Minibinder designs against an ABC transporter ATP-binding protein

The site poses a problem of mixed chemistry: exposed strand edges need hydrogen-bond partners, and hydrophobic side chains need cover while sitting among charged neighbours. The target is an inner membrane ABC transporter ATP-binding protein from Enterobacteriaceae, possibly a single domain of it. The 63-residue binder starts out pairing its strands with the target's and laying a helix alongside. All structures and binding outcomes here are computed, not measured.

Target sequence: MSQTPLIKSGLLKEIICKALPLPVDDKSLSEVLHQVGLGKLAARIHDHDRWGDILSSGEKQRIALARLILRRPKWIFLDETTSHLEEQEAIRLLRLVREKLPTSGVIMVTHQPGVWNLADDICDISTVL

Starting binder: MKLLYFAKNAEEVPYETLKNSPDIDYVPPEEIDEETYEKKKQSMLDLAKKAQEKAGFKFKLPV

Folding the sequences together gives this model.
């Protein structure tokens, strides 16, 4: 089951919280939106709009990370998940994920050099192909 | 491109535990359909297995 559903039109809170295992109250949703750098959306969680058309690729990546933090999975596979974000934001967001989900294992594929120094294990992907 | 693993204060788990976990989130760079999601998630699992076998990665869950 996809945990990164297509972002379409509709009510923002419902779009972000779609298929999450537990209900998310407005305070918790607003807090995580601020933490991922989407504070401007925190006041709009009850708005109905064409969100798939409005949100940038980077904002969609931030939403995917917000959903991740709310879902609290045991294992996390990140496939170029911050590719539309600047390097310093990618670093900050990866640190945020690790802070919020300290009991989760993270496997990530990325070209972003700033993130490489955060890893416990690292290799060139060619080593494993 | 590099493959990274993050797990501080973790104890080693067997690949079978990871492979069979119902609690894996795969997060792509862009939105994708369900069929592509499952294929990409499986590809990441395959990379993780090869990283253990060929690059000395230790699968660990933080404690």
């Amino acid at each position: 089951m996809s945990q990164t559903p297509l972002i379409k039109s509709g009510l923002l809170k419902e779009i972000i919280c779609k298929a999450l295992p537990l209900p998310v109250d407005d305070k918790s949703l607003s807090e995580v939106l601020h933490q991922v750098g989407l504070g401007k959306l925190a006041a709009r969680i009850h708005d109905h709009d064409r969100w798939g058309d409005i949100l940038s690729s980077g904002e969609k990546q931030r939403i995917a990370l917000a959903r991740l933090i709310l879902r609290r999975p045991k294992w996390i596979f990140l496939d170029e998940t911050t590719s539309h974000l600047e390097e310093q934001e990618a670093i900050r967001l990866l640190r945020l994920v690790r802070e919020k989900l300290p009991t989760s294992g993270v496997i990530m594929v990325t070209h972003q050099p700033g993130v490489w120094n955060l890893a416990d294990d690292i290799c060139d992907i060619s080593t494993v192909l | 491109m590099k493959l990274l693993y993050f797990a501080k204060n973790a104890e080693e788990v067997p690949y079978e535990t990871l492979k069979n976990s119902p609690d894996i989130d795969y997060v792509p760079p862009e939105e994708i359909d369900e069929e592509t999601y499952e294929k990409k998630k499986q590809s990441m699992l395959d990379l993780a297995k090869k990283a253990q076998e060929k690059a000395g990665f230790k699968f660990k869950l933080p404690v």

Every swap is in the binder and is made on the current lead, the best design so far.

Design 1. With Asp23Asn + Leu45Arg, the predicted interaction is essentially undisturbed. The neutral loop residue Asn23 loses the salt bridge to target Arg71 but keeps backbone pairing with target Lys74 and Trp75. Helical Arg45 rests on target Phe77 as leucine did. The salt bridge seems dispensable in this combination, and the starting binder stays the lead.

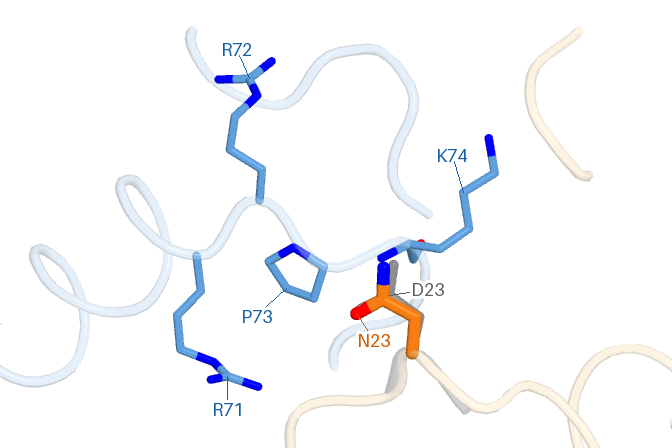
Asp23Asn near target Arg71, Pro73 and Lys74, with the old side chain gray, the new one orange and target residues blue. Only one of the repeated predictions is pictured each time, with dashes for its possible hydrogen bonds; the text counts only contacts that most of the models share.

Design 2. Asp25Glu + Met44Phe is predicted to place above the current lead. On the binder strand, Glu25 preserves the salt bridge to target Arg71. On the helix, Phe44 retains target Phe77, Ile107 and Val109 and adds Leu78, Asp79 and Met108. Broader coverage of this largely hydrophobic sheet may help, though neither swap is isolated. Both carry forward.

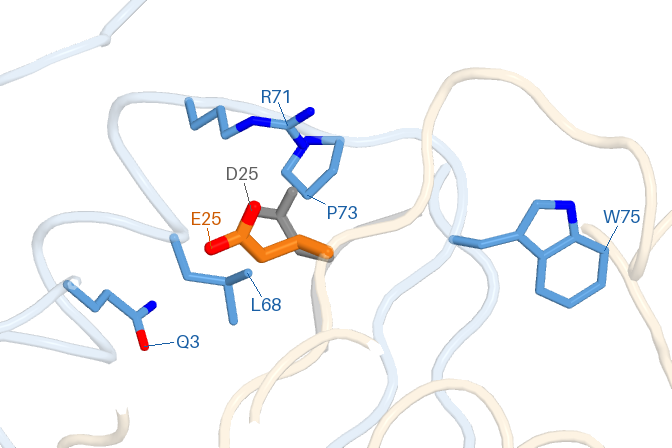
Asp25Glu beside target Leu68, Arg71 and Pro73.

Design 3. After Phe44Ser + Phe57Ile, modelled binding moves downward. Small, polar Ser44 reaches only target Phe77, while loop residue Ile57 trades target Ile107 and Cys123 for Asp121. Removing both rings plausibly leaves too much nonpolar surface uncovered. Neither swap is kept.

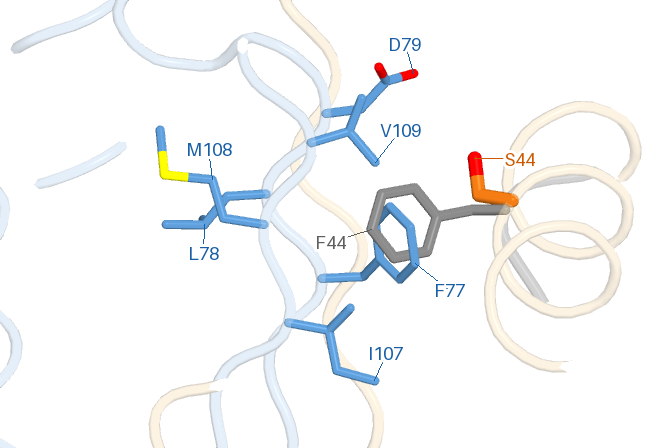
Phe44Ser facing target Phe77, Ile107 and Val109.

Design 4. The Asp23His + Glu31Lys variant's predicted grip is looser than the current lead's. His23 loses the salt bridge to target Arg71 and, unlike Asn23, the backbone pairing with target Lys74. Loop residue Lys31 leaves target Ile7 and Lys60 and only grazes Leu6. Repulsion from target Lys60 could contribute, as could the poorer pairing. Both swaps are dropped.

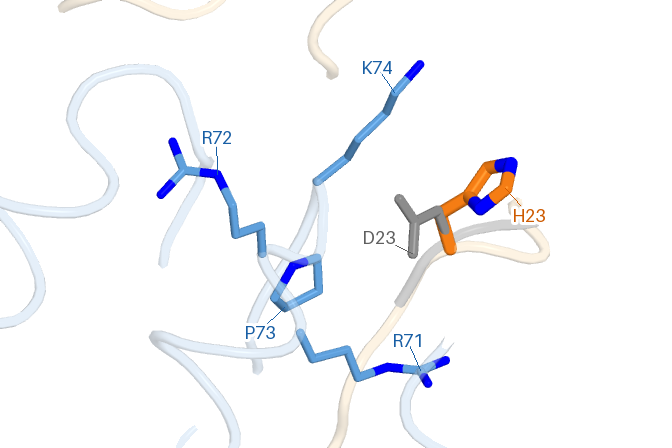
Asp23His near target Arg71, Pro73 and Lys74.

Design 5. The computed effect of Tyr5Asn + Ala55Ser on binding is an improvement. Strand residue Asn5 gives up packing against target Val106, keeps its backbone pairing, and adds hydrogen bonds to the side chain and backbone of target Asp121. Helical Ser55 hydrogen-bonds to target Thr127, which alanine only brushed. Compact polar groups appear to suit these spots, and the pair joins the lead.

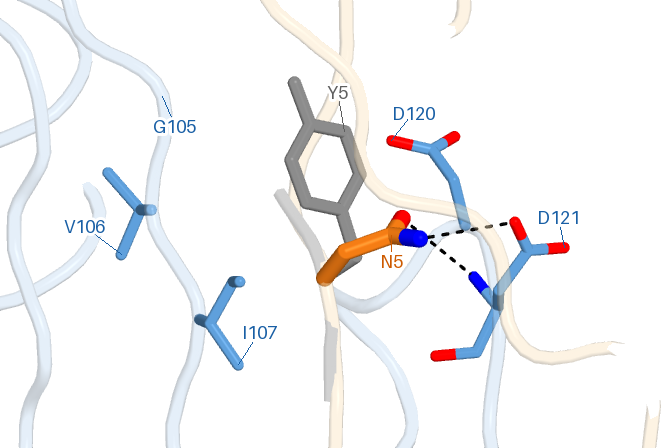
Tyr5Asn among target Val106, Asp120 and Asp121.

Design 6. Leu45Phe + Val63Gln behaves as a compromised binder in the prediction. Phe45 meets target Phe77 just as leucine did, so the extra bulk finds no new partner. Terminal Gln63 only skims target Thr103. These contacts do not explain the decline, and the lead stands.

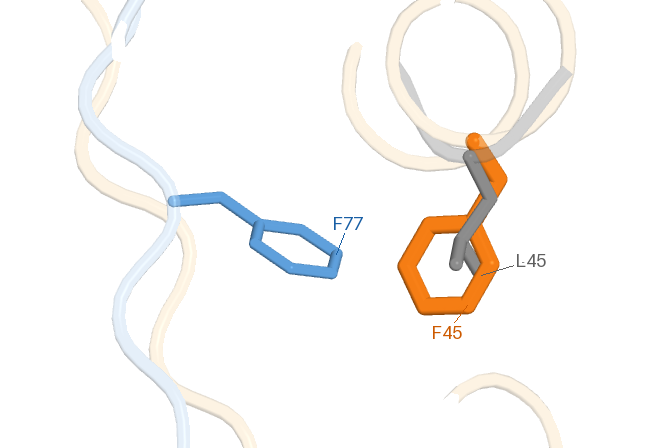
Leu45Phe next to target Phe77.

Design 7. Tyr15Phe + Val63Gln leaves the modelled interaction about where it was. Neither helical position 15 nor terminal position 63 holds a lasting target contact, before or after. Since Gln63 is tolerated here, Phe45 is the likelier liability in design 6. Neither swap is adopted.

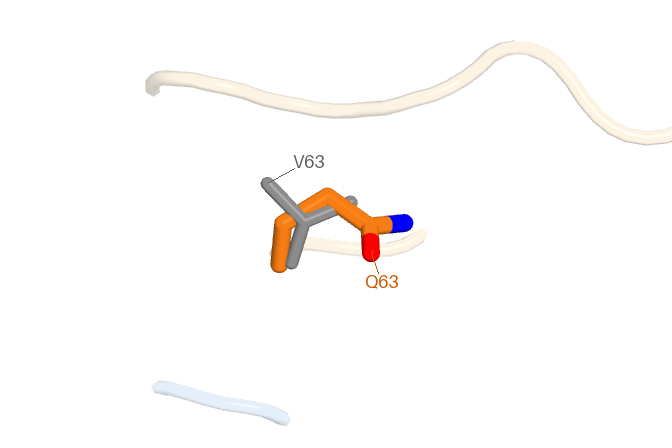
Val63Gln, with no target residue near enough to draw.

Design 8. Prediction places Phe44Ile + Pro62Gly above the current lead. Ile44 touches only target Phe77, surrendering the ring's wider reach. In the last binder strand, Gly62 exchanges packing against target Pro102, Thr103 and Ser104 for backbone pairing with Ser104. Glycine has the amide hydrogen that proline lacks and is more flexible, which may explain the gain. Binder Leu3 also gains target Cys123 and Ile125. Both swaps carry forward, their shares unresolved.

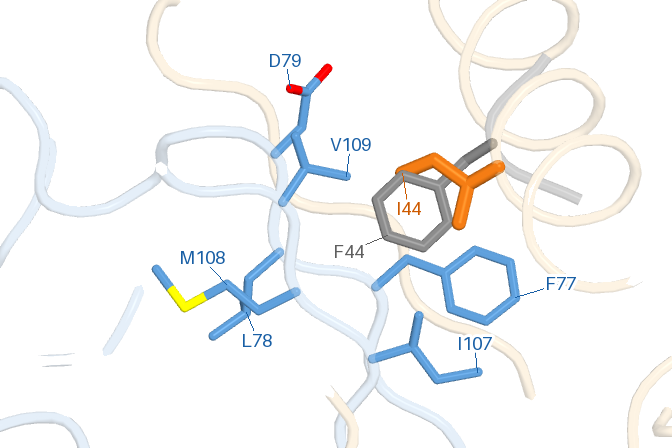
Phe44Ile facing target Phe77, Ile107 and Val109.

Design 9. Per the model, binding after Asn5Ser + Gly62Pro moves downward. In the current lead, Asn5 hydrogen-bonds to the backbone of target Val106; the shorter serine loses that bond. Pro62 forfeits the pairing with target Ser104 and settles against nothing else. Either lost bond could matter, and the lead stands.

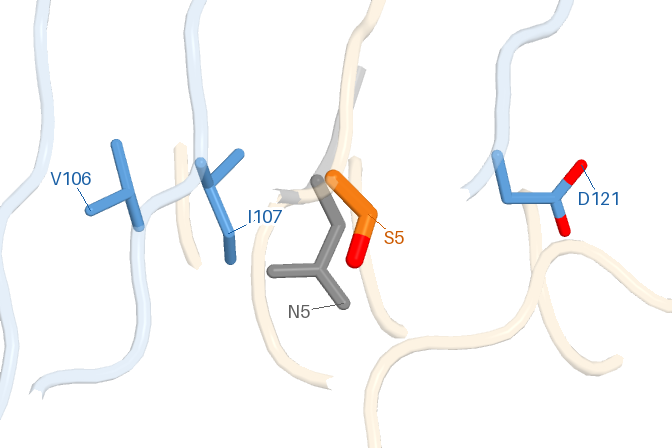
Asn5Ser near target Val106, Ile107 and Asp121.

Design 10. The Lys8Leu + Ile44Phe variant's expected grip is looser than before. Loop residue Leu8 cannot form lysine's salt bridge to target Glu99 and lies against target Arg98 instead. Phe44 recovers its broad footprint on the sheet, so wider coverage alone does not secure a gain. The lost charge pair is a plausible cost. Neither swap is kept.

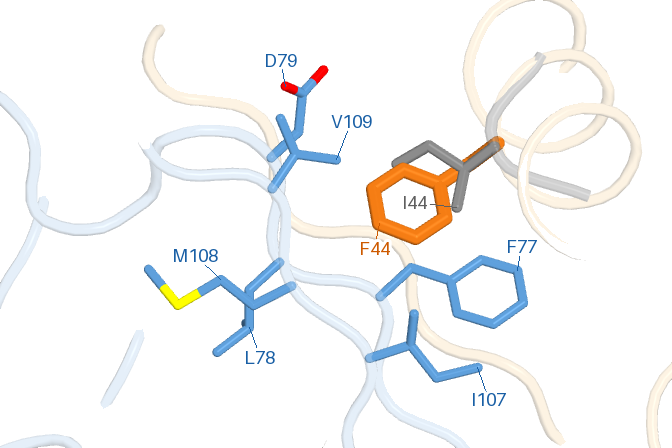
Ile44Phe over target Phe77, Met108 and Val109.

Design 11. The effect of Ala51Val + Gly56His on predicted binding is a reduction. Helical Val51 presses against target Cys123 and Val128, which alanine scarcely reached, while loop residue His56 loses glycine's faint contact with target Asp121. Binder Leu3 loses target Cys123, so crowding is possible, as is strain from replacing a glycine just past the helix. The lead stands.

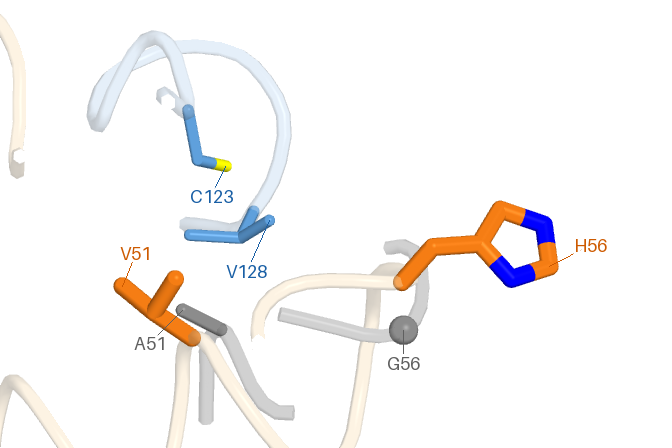
Ala51Val + Gly56His, with target Cys123 and Val128.

Design 12. Glu25Asp + Tyr26Phe is modelled as a weaker binder than the current lead. Asp25 reproduces glutamate's contacts, including the salt bridge to target Arg71. Its strand neighbour Phe26 still lies against target Phe77 and Asp79 but lacks the hydroxyl that bonded to Asp79. That is the clearest local loss, although the shorter acid may also contribute. Both swaps are dropped.

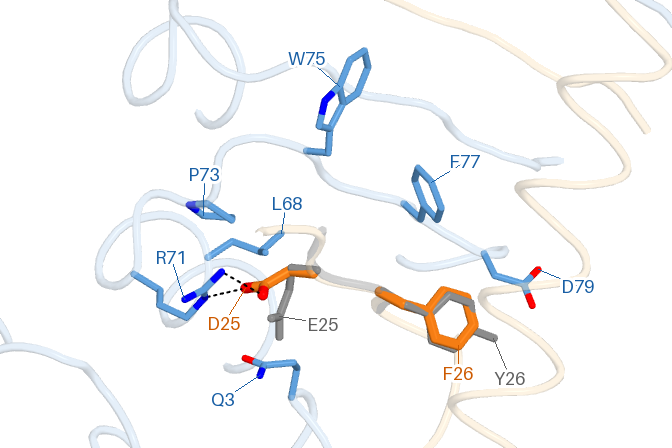
Glu25Asp + Tyr26Phe beside target Arg71, Phe77 and Asp79.

Design 13. Due to Phe6Tyr + Glu25Met, the predicted interaction is undermined. Strand residue Tyr6 loses target Leu94, suggesting that a hydroxyl fits poorly in the mostly hydrophobic patch shared with target Val106 and Leu118. Met25 adds contact with target Arg67 but cannot pair its charge with Arg71 as the acids did. Neither swap carries forward.

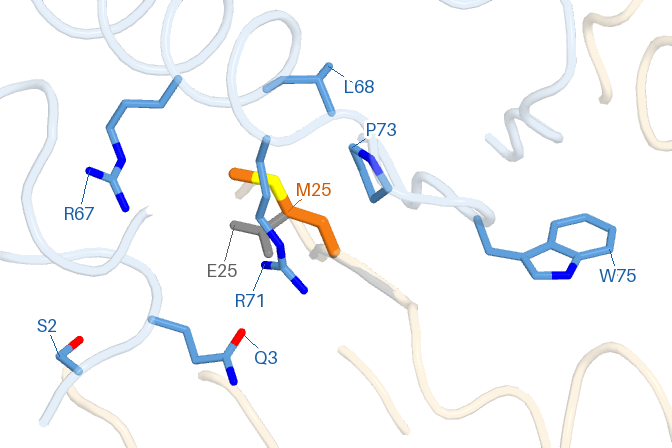
Glu25Met among target Arg67, Leu68 and Arg71.

Design 14. Ile24Val + Tyr26Arg is computed to fall far below the current lead. The smaller strand residue Val24 still meets target Trp75 and Phe77. Arg26 replaces the hydrogen bond to target Asp79 with a salt bridge but loses a backbone bond to target Thr4. Thinner hydrophobic cover over target Phe77 may outweigh the new charge pair, though the contacts hardly explain so large a drop. The lead stands.

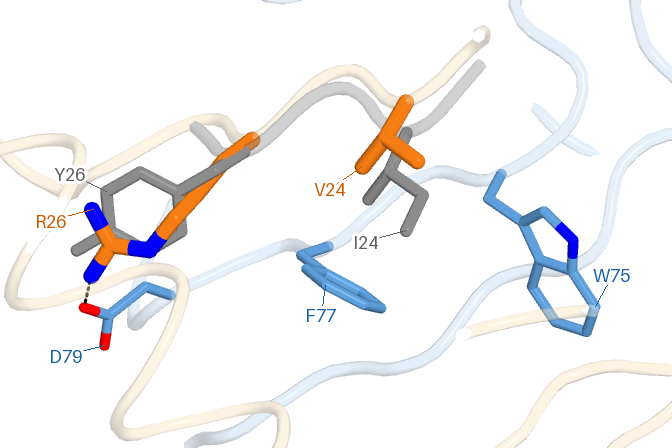
Ile24Val + Tyr26Arg against target Trp75, Phe77 and Asp79.

Design 15. After Val27Thr + Phe57Tyr, modelled binding moves sharply downward. Strand residue Thr27 keeps its backbone bonds but loses target Leu68 and Leu78, and Tyr57 loses target Ile122. Each swap introduces a hydroxyl where the target offers hydrocarbon, a likely cost in burying polar atoms. Neither is kept.

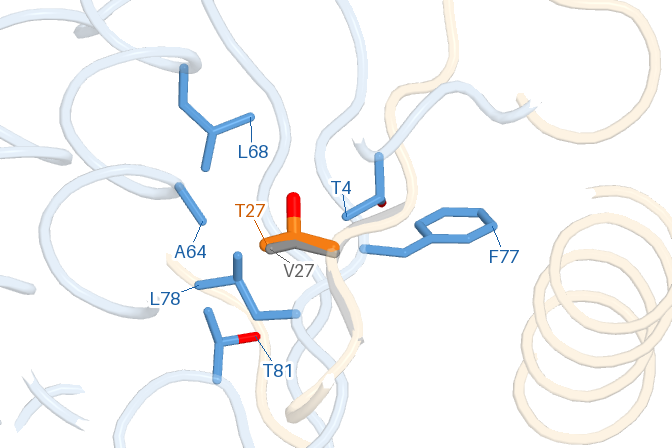
Val27Thr near target Leu68, Leu78 and Thr81.

Design 16. The Asp23Glu + Lys54Tyr variant's predicted grip is far looser than before. Despite keeping the charge, Glu23 loses the salt bridge to target Arg71 and the packing against target Pro73. Helical Tyr54 meets target Val128 as lysine did. Asn23 shed the same contacts with little effect, so they do not explain this drop; Tyr54 or binder Leu3's lost packing may be involved. Both swaps are dropped.

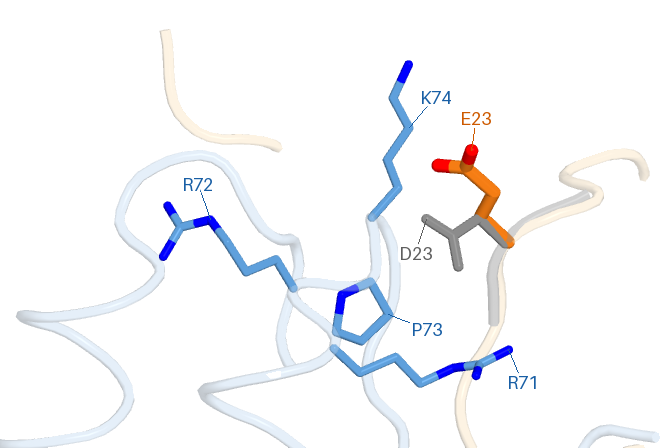
Asp23Glu near target Arg71, Pro73 and Lys74.

The best design overall is design 8, which differs from the start by Tyr5Asn + Asp25Glu + Met44Ile + Ala55Ser + Pro62Gly. It is predicted to bind far better than the starting binder, with a confidently modelled interface.

Final binder: MKLLNFAKNAEEVPYETLKNSPDIEYVPPEEIDEETYEKKKQSILDLAKKAQEKSGFKFKLGV

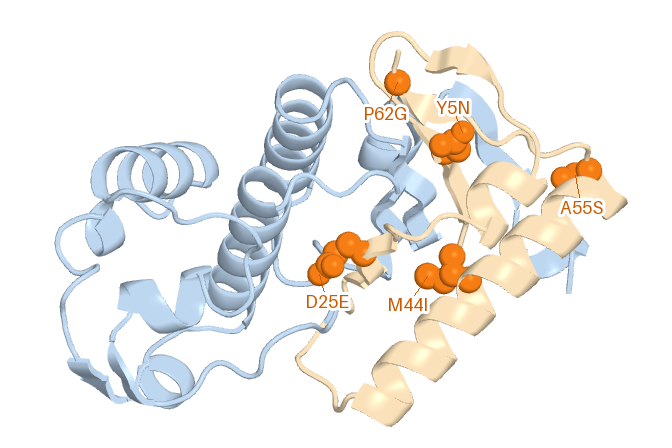
The final complex, with the target pale blue, the binder pale orange and side chains that differ from the start as orange spheres.

The predictions favor a binder anchored by backbone pairing: binder residues 1–6 with target Val106–Thr110 and Asp120–Ile125, binder residues 23–27 with target Lys74–Asp79, and binder Gly62 with target Ser104. Because swaps came in pairs, the side-chain preferences remain inferences.

The favored hydrophobic binder residues are Phe6 against target Leu94 and Leu118, Val27 against target Leu68 and Leu78, Phe57 against target Ile122 and Cys123, and Ile24, Ile44 and Leu45 around target Phe77. Polar binder residues are favored where they have a matching partner: Asn5 for the target backbone, Lys8 for target Glu99, Glu25 for target Arg71 and Tyr26 for target Asp79. Binder position 23 appears to accept a short aspartate or asparagine, and serine is favored at 55, near target Thr127.

On the binder, the predictions argue against hydroxyls at 6, 27 and 57, proline at 62, arginine at 26, lysine at 31, and extra bulk at 23, 51 or 56 or an aromatic ring at 45 or 54.